Designing a nanobody against Fusobacterium YoeB

The target is the putative mRNA interferase YoeB from Fusobacterium: MDNYKWNPDGWREYLNWVAQNKINIVEKIINLIEDILKNGALKGIGKPERLKHTKNKILYSRRIDQYNRLIYGIEAETNKPYFISCIGHYKNLKEILKRVEDIELK

The starting nanobody, numbered sequentially along its chain, is: QVQLVESGGGSVQAGGSLRLSCVASGDINDDWAMGWFRQAPGKEREGVAALPAADGEAYYADSVKGRFTVSLDNAKNTVYLQMNSLKPEDTALYYCAALSRRGSSGYYLGYVQYWGQGTQVTVSA

Modelled complex:
Amino acid sequence: MDNYKWNPDGWREYLNWVAQNKINIVEKIINLIEDILKNGALKGIGKPERLKHTKNKILYSRRIDQYNRLIYGIEAETNKPYFISCIGHYKNLKEILKRVEDIELK
Amino acid sequence: QVQLVESGGGSVQAGGSLRLSCVASGDINDDWAMGWFRQAPGKEREGVAALPAADGEAYYADSVKGRFTVSLDNAKNTVYLQMNSLKPEDTALYYCAALSRRGSSGYYLGYVQYWGQGTQVTVSA
Repeated sequence: MDNYKWNPDGWREYLNWVAQNKINIVEKIINLIEDILKNGALKGIGKPERLKHTKNKILYSRRIDQYNRLIYGIEAETNKPYFISCIGHYKNLKEILKRVEDIELK
Repeated sequence: QVQLVESGGGSVQAGGSLRLSCVASGDINDDWAMGWFRQAPGKEREGVAALPAADGEAYYADSVKGRFTVSLDNAKNTVYLQMNSLKPEDTALYYCAALSRRGSSGYYLGYVQYWGQGTQVTVSA
């Protein structure tokens, strides 16, 4: 039974961290995912915050490290976390919004 | 449930080539990625390559880029690792792995869903 899923582009970013043996980053992402599942979108580790200027999309971030953020939302249809990106800062917000243009988030 | 069986390991001299195969039994679909990992004696298991099953670009560890190529034959449910220009440092037990972009709750080393039993690659100087 699935309790979360990755956007395909975010999944590829995650796979790259795995292939590059960036173990500290991979472990942090896993810990953030588990914390989101336990505590919800805005409580817990990684300085969770609601992203601004996302208009009709409700998006959140948590800190992976100094340079990288985990960007996610909650899929409206399933009420499950949807992971969108795990490399870089949300300064690429236009790209992030494109990844979820066809997904209903709440 | 997915079962993974590796083959193609062996002994070669430095500069040689080997091709590893991994046959997956069970349903592999677009939500999966297939990977290769390796573990040398006394070292931690490390990633080598990863390939999304759906229309994906392969990702490689820096130490193998340009020498190793991962590919997938969907008709045979088989992932391959072509290893060229082998070096003694490539000596390791090589594991096939399946990773899913969909997960369940559970805090278990969670980026690999299924492991194969491994196939030994030994590269002599």

Every structure and binding outcome here is computed, and none has been measured.

Problem: Is R102D/Y107L in the nanobody a help, a hindrance, or neither for binding?

Solution: A predicted hindrance. In the binder's CDR3 loop, R102 forms a salt bridge with target D2 and rests against K5, while binder Y107 lies on target I30 and E34. Aspartate only grazes the target, and leucine makes no lasting contact. Either loss could be responsible.

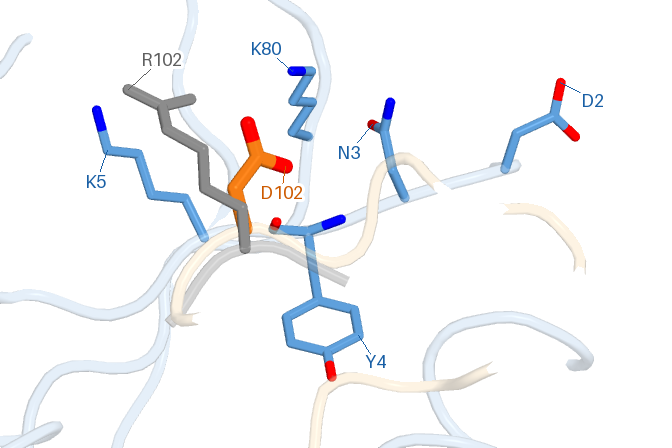
R102D, with the old side chain in gray, the new one in orange, and target D2, N3, Y4 and K5 in blue. These views use one predicted model apiece and draw its polar contacts as dashes; the discussion ignores those that don't recur across predictions.

Problem: Does L99H/Y111N improve or worsen binding?

Solution: It worsens predicted binding. At CDR3 position 99, histidine keeps leucine's contact with target W11 and adds L15. At 111, asparagine hydrogen-bonds to target Y4 and Y14 but gives up tyrosine's packing against V26 and I30. Polar groups may be poor replacements on this largely hydrophobic surface.

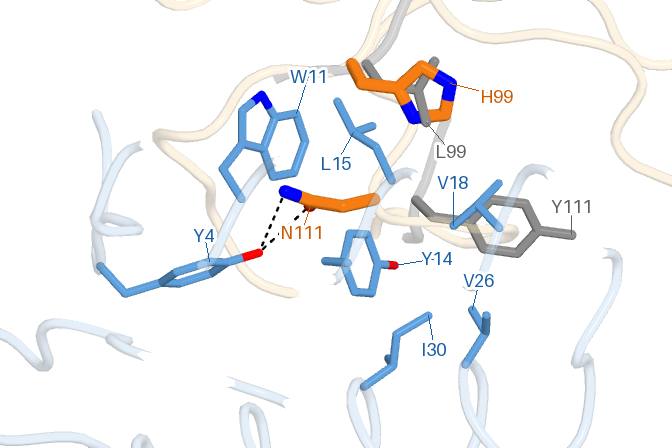
L99H/Y111N with target Y4, W11, Y14, L15, V26 and I30.

Problem: Should I prioritize Y59L when choosing binders to make?

Solution: Yes, predicted binding rises, making this the best design so far. The CDR2 tyrosine touches target R12 and N16, and leucine keeps both while also reaching L15. Its branched, nonpolar side chain probably fits this helix better. Binder E57 also gains a backbone hydrogen bond to target R12.

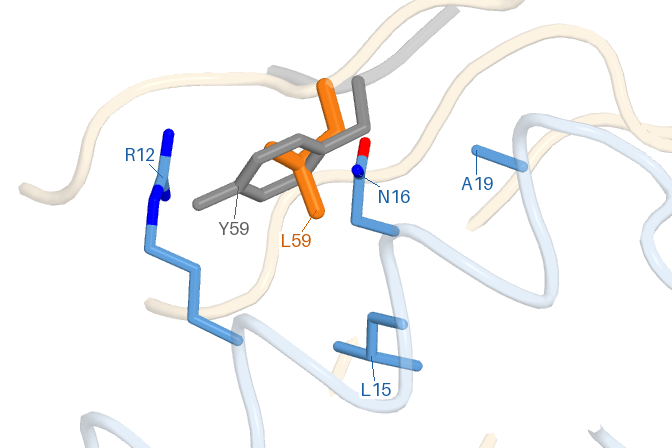
Y59L with target R12, L15, N16 and A19.

Problem: Should I expect A33Y/S100T to boost binding?

Solution: No, expect a steep decline. In the best design so far, A33 of CDR1 sits against target W11 and L15, and S100 of CDR3 brushes that same tryptophan. The candidate cannot be placed reliably on the target. A bulky ring at 33 may crowd the interface, though threonine could contribute.

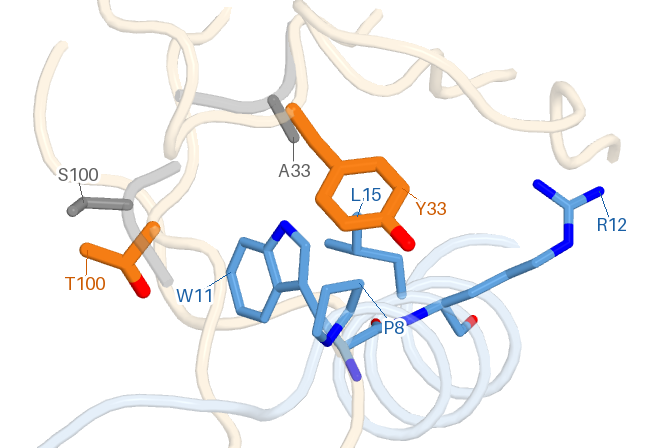
A33Y/S100T laid onto the earlier pose, with target P8, W11, R12 and L15.

Problem: What is the verdict on G103Y?

Solution: A hindrance, the prediction says. G103 in CDR3 pairs its backbone with that of target N3 and Y4, whereas tyrosine only skims them. Glycine's flexibility probably lets the loop take the shape these hydrogen bonds need.

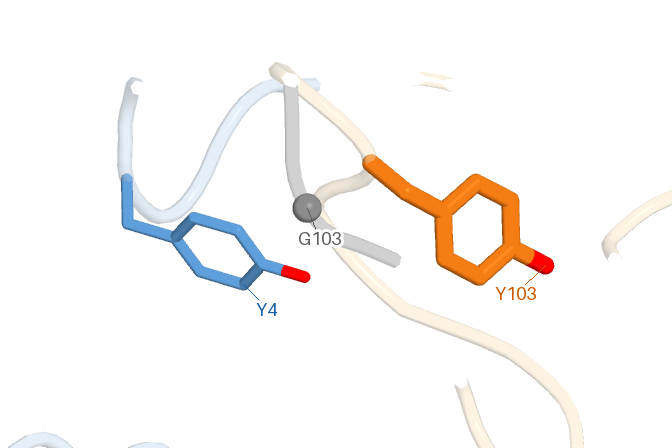
G103Y with target Y4.

Problem: Can you tell me whether R102G improves or worsens binding?

Solution: It is predicted to worsen it. Glycine removes the salt bridge to target D2 and the packing against D2 and K5. This single mutation suggests that arginine is useful here despite the nearby positive charge of target K5.

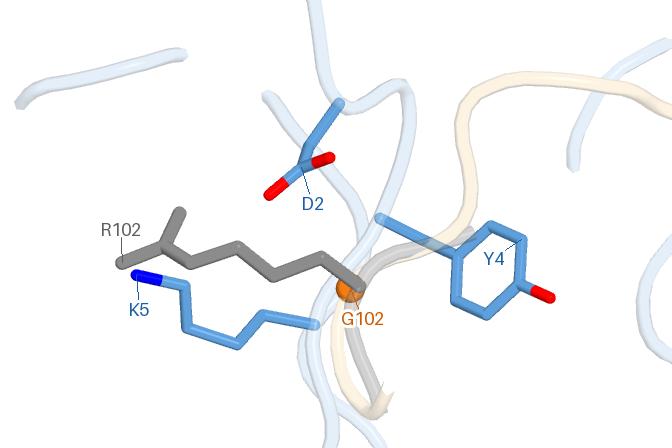
R102G with target D2, Y4 and K5.

Problem: Does A33V/L59Y deserve priority?

Solution: No, predicted binding falls sharply, and no dependable complex emerges. L59Y merely restores the original tyrosine, so this candidate is the starting nanobody plus A33V. That implicates valine: even a modest enlargement may be too much where alanine meets target W11 and L15.

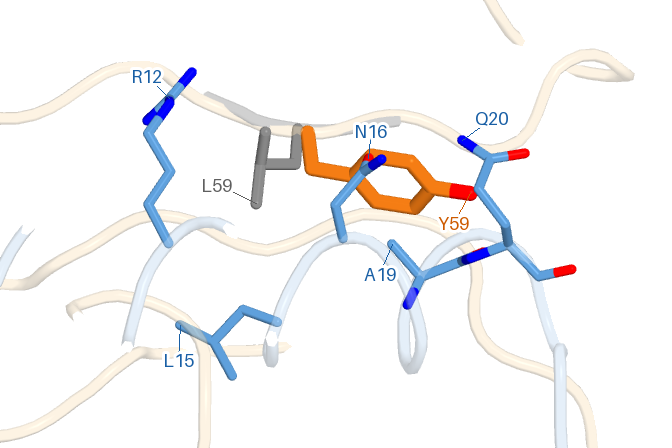
L59Y laid onto the earlier pose, with target R12, L15, N16 and A19.

Problem: Is a boost likely from L59D/G103A?

Solution: No, a large decline is expected, with the binding arrangement left uncertain. Aspartate puts a charge where binder L59 meets target R12, L15 and N16, and alanine may restrict the backbone that pairs with target N3 and Y4. Their effects cannot be separated.

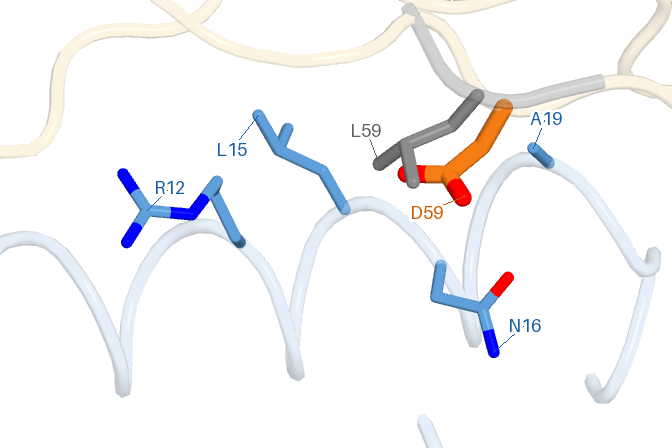
L59D with target R12, L15, N16 and A19.

Problem: Is A53L/L109T a help, a hindrance, or neither?

Solution: A predicted help, and both mutations join Y59L in the best design so far. Neither position 53 in CDR2 nor 109 in CDR3 touches the target consistently, before or after. Binder D55 gains a salt bridge with target R12, perhaps through a loop adjustment, but the contacts do not reveal which mutation matters.

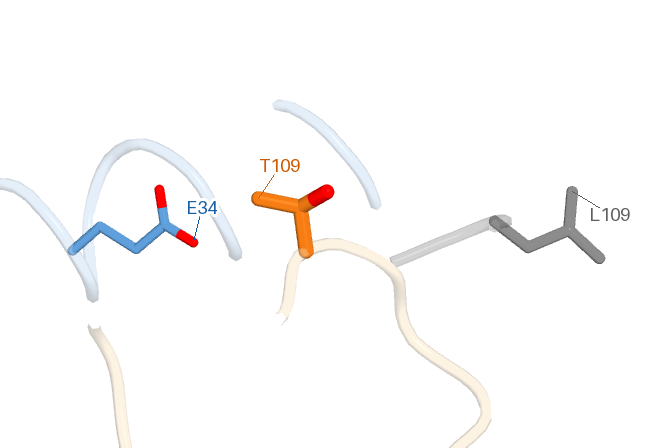
L109T with target E34, the old binder laid onto the new pose.

Problem: Does L99F/R102I strengthen or weaken binding?

Solution: Neither; it looks neutral in the prediction. Phenylalanine keeps contact with target L15 and exchanges W11 for V18. Isoleucine loses the salt bridge to target D2, while binder S105 gains a backbone hydrogen bond to that residue. Gains may offset losses, and neither mutation is kept.

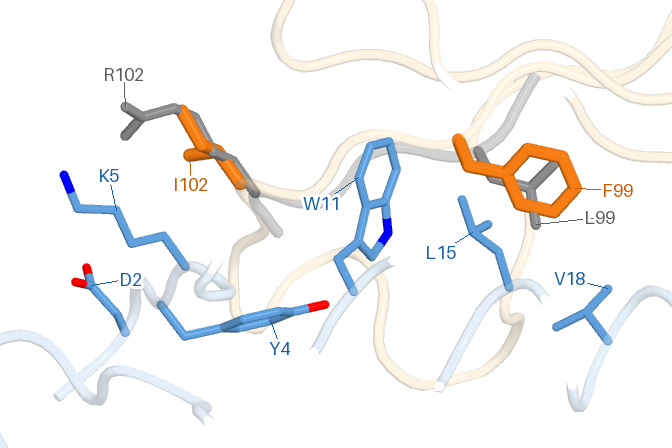
L99F/R102I with target D2, K5, W11, L15 and V18.

Problem: Should P52M/S105A be high on my list to make?

Solution: There is no particular reason; predicted binding is about the same, so the pair is dropped. In CDR2, methionine extends proline's contact with target L15 to W11 and R12, but binder E57 loses its hydrogen bond to target R12. At 105 in CDR3, serine and alanine both just graze target N3 and L37.

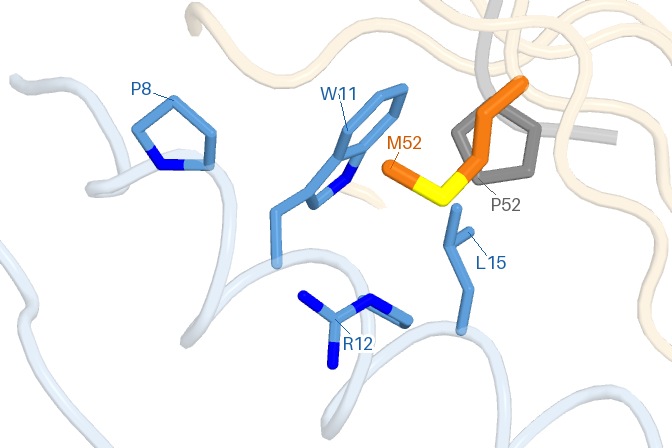
P52M with target P8, W11, R12 and L15.

Problem: Should I expect a boost from A54S?

Solution: No, expect no real change. Neither side chain at this CDR2 position holds a contact with the target, so the added hydroxyl presumably has little to offer. Alanine stays.

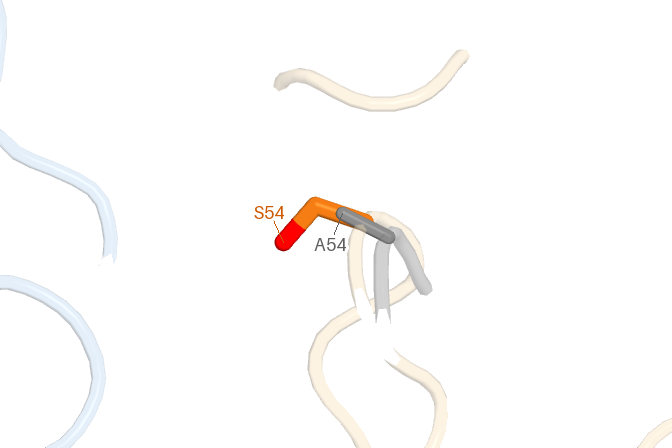
A54S, with no target residue close enough to be drawn.

Problem: Could you give me your verdict on G110Y?

Solution: A major hindrance to predicted binding. G110 in CDR3 lightly touches target I30, and with tyrosine there the nanobody finds no convincing placement. The large, rigid ring may not fit the available space.

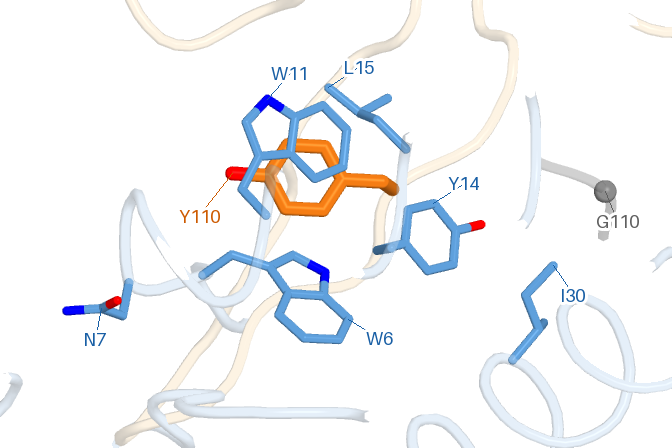
G110Y laid onto the earlier pose, with target W6, W11, Y14 and I30.

Problem: Can you tell me whether R101T/R102K improves or worsens binding to the target?

Solution: It greatly worsens predicted binding, leaving no trustworthy bound structure. R101 in CDR3 hydrogen-bonds to the backbone of target W6 and lies against W6 and W11. Threonine probably lacks the reach to replace it. Lysine keeps the charge at 102 but may meet target D2 differently, so both mutations remain suspects.

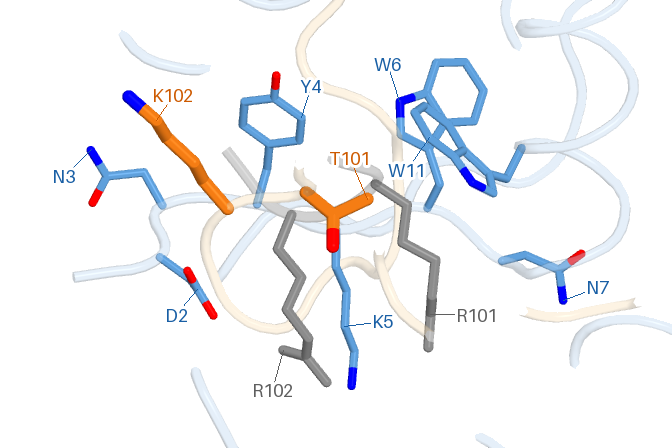
R101T/R102K laid onto the earlier pose, with target D2, K5, W6 and W11.

Problem: Should I prioritize W32L/G110L?

Solution: Yes, predicted binding rises, and both mutations are carried forward. Position 32 in CDR1 has no stable target contact with either residue. Binder L110, unlike glycine, nestles against target V26 and makes a backbone hydrogen bond to Y14. Nearby, binder S105 gains hydrogen bonds to target N3 and E34, and binder Y107 reaches target N31, though binder Y111 leaves target V26. Leucine may fit where tyrosine cannot, but W32L could also help indirectly.

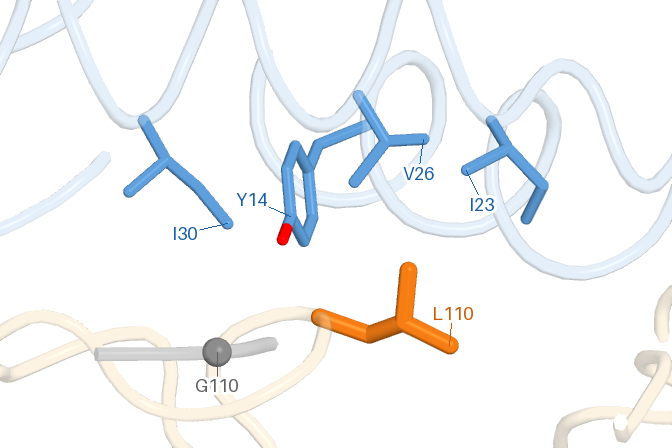
G110L with target Y14, I23, V26 and I30.

Problem: Is S100G/R102L likely to boost binding?

Solution: No, expect a severe drop, with no well-defined complex. Leucine cannot reproduce arginine's salt bridge to target D2, and glycine may loosen CDR3 where serine brushes target W11. Since the earlier candidate with I102 holds its ground, the lost charge may be only part of the explanation.

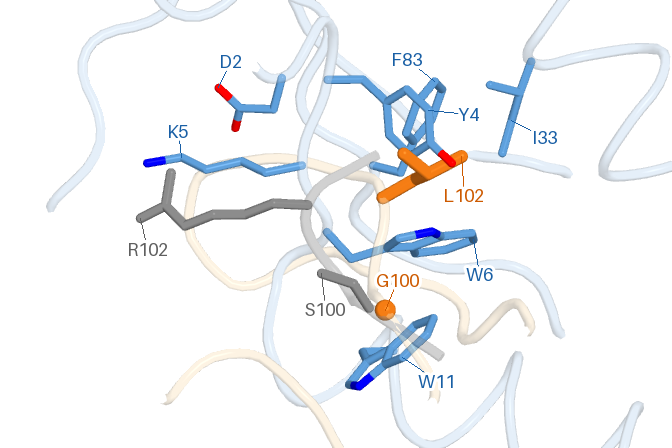
S100G/R102L laid onto the earlier pose, with target D2, K5, W6 and W11.

Problem: Would S100L/Y111N help, hinder, or do neither?

Solution: It hinders predicted binding. Leucine at 100, like serine, hardly engages target W11. Binder Y111 lies against target Y4, I30 and I33 and hydrogen-bonds to E34, whereas asparagine touches only target Y14 and I30. Binder R102 also loses its salt bridge. Removing the ring is a plausible cause, although Y111N is never tested alone.

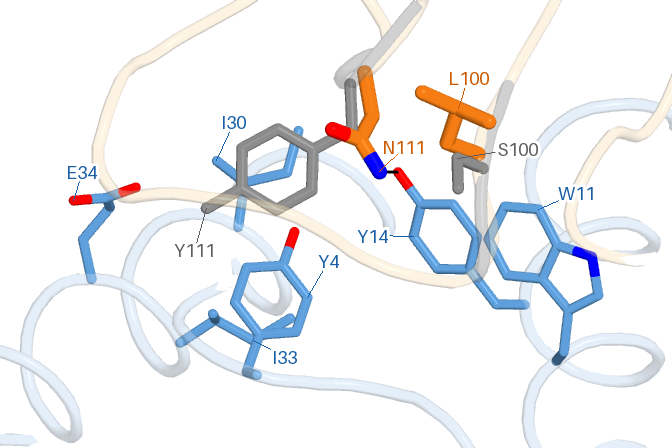
S100L/Y111N with target Y4, W11, Y14, I30, I33 and E34.

The best design overall carries W32L/A53L/Y59L/L109T/G110L and is predicted to bind far better than the start, with a confidently modelled interface: QVQLVESGGGSVQAGGSLRLSCVASGDINDDLAMGWFRQAPGKEREGVAALPLADGEALYADSVKGRFTVSLDNAKNTVYLQMNSLKPEDTALYYCAALSRRGSSGYYTLYVQYWGQGTQVTVSA

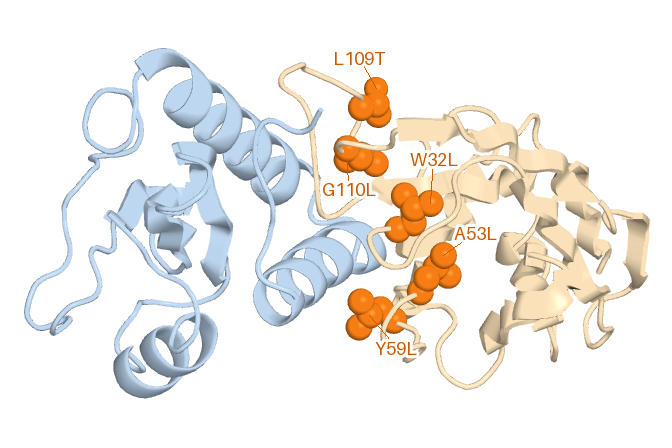
The whole final complex, with the target in pale blue, the binder in pale orange, and side chains that differ from the start as orange spheres.

Against the target helix bearing W11, R12 and L15, the predictions favor a small alanine at binder position 33 and leucine at 59. Binder L99 adds nonpolar packing, while binder D55 and E57 engage target R12. Along the target's N-terminal stretch, the predictions favor binder R101 and G103 for backbone pairing, and binder R102 for its salt bridge to target D2, although isoleucine is tolerated there alongside L99F.

Around target V26, I30 and E34, the favored binder has tyrosines at 107 and 111 and leucine at 110, though support for these comes from paired mutations. The predictions argue against larger residues at 33, tyrosine at 103 or 110, and glycine at 102. More tentatively, they also discourage aspartate at 59, threonine at 101 and asparagine at 111.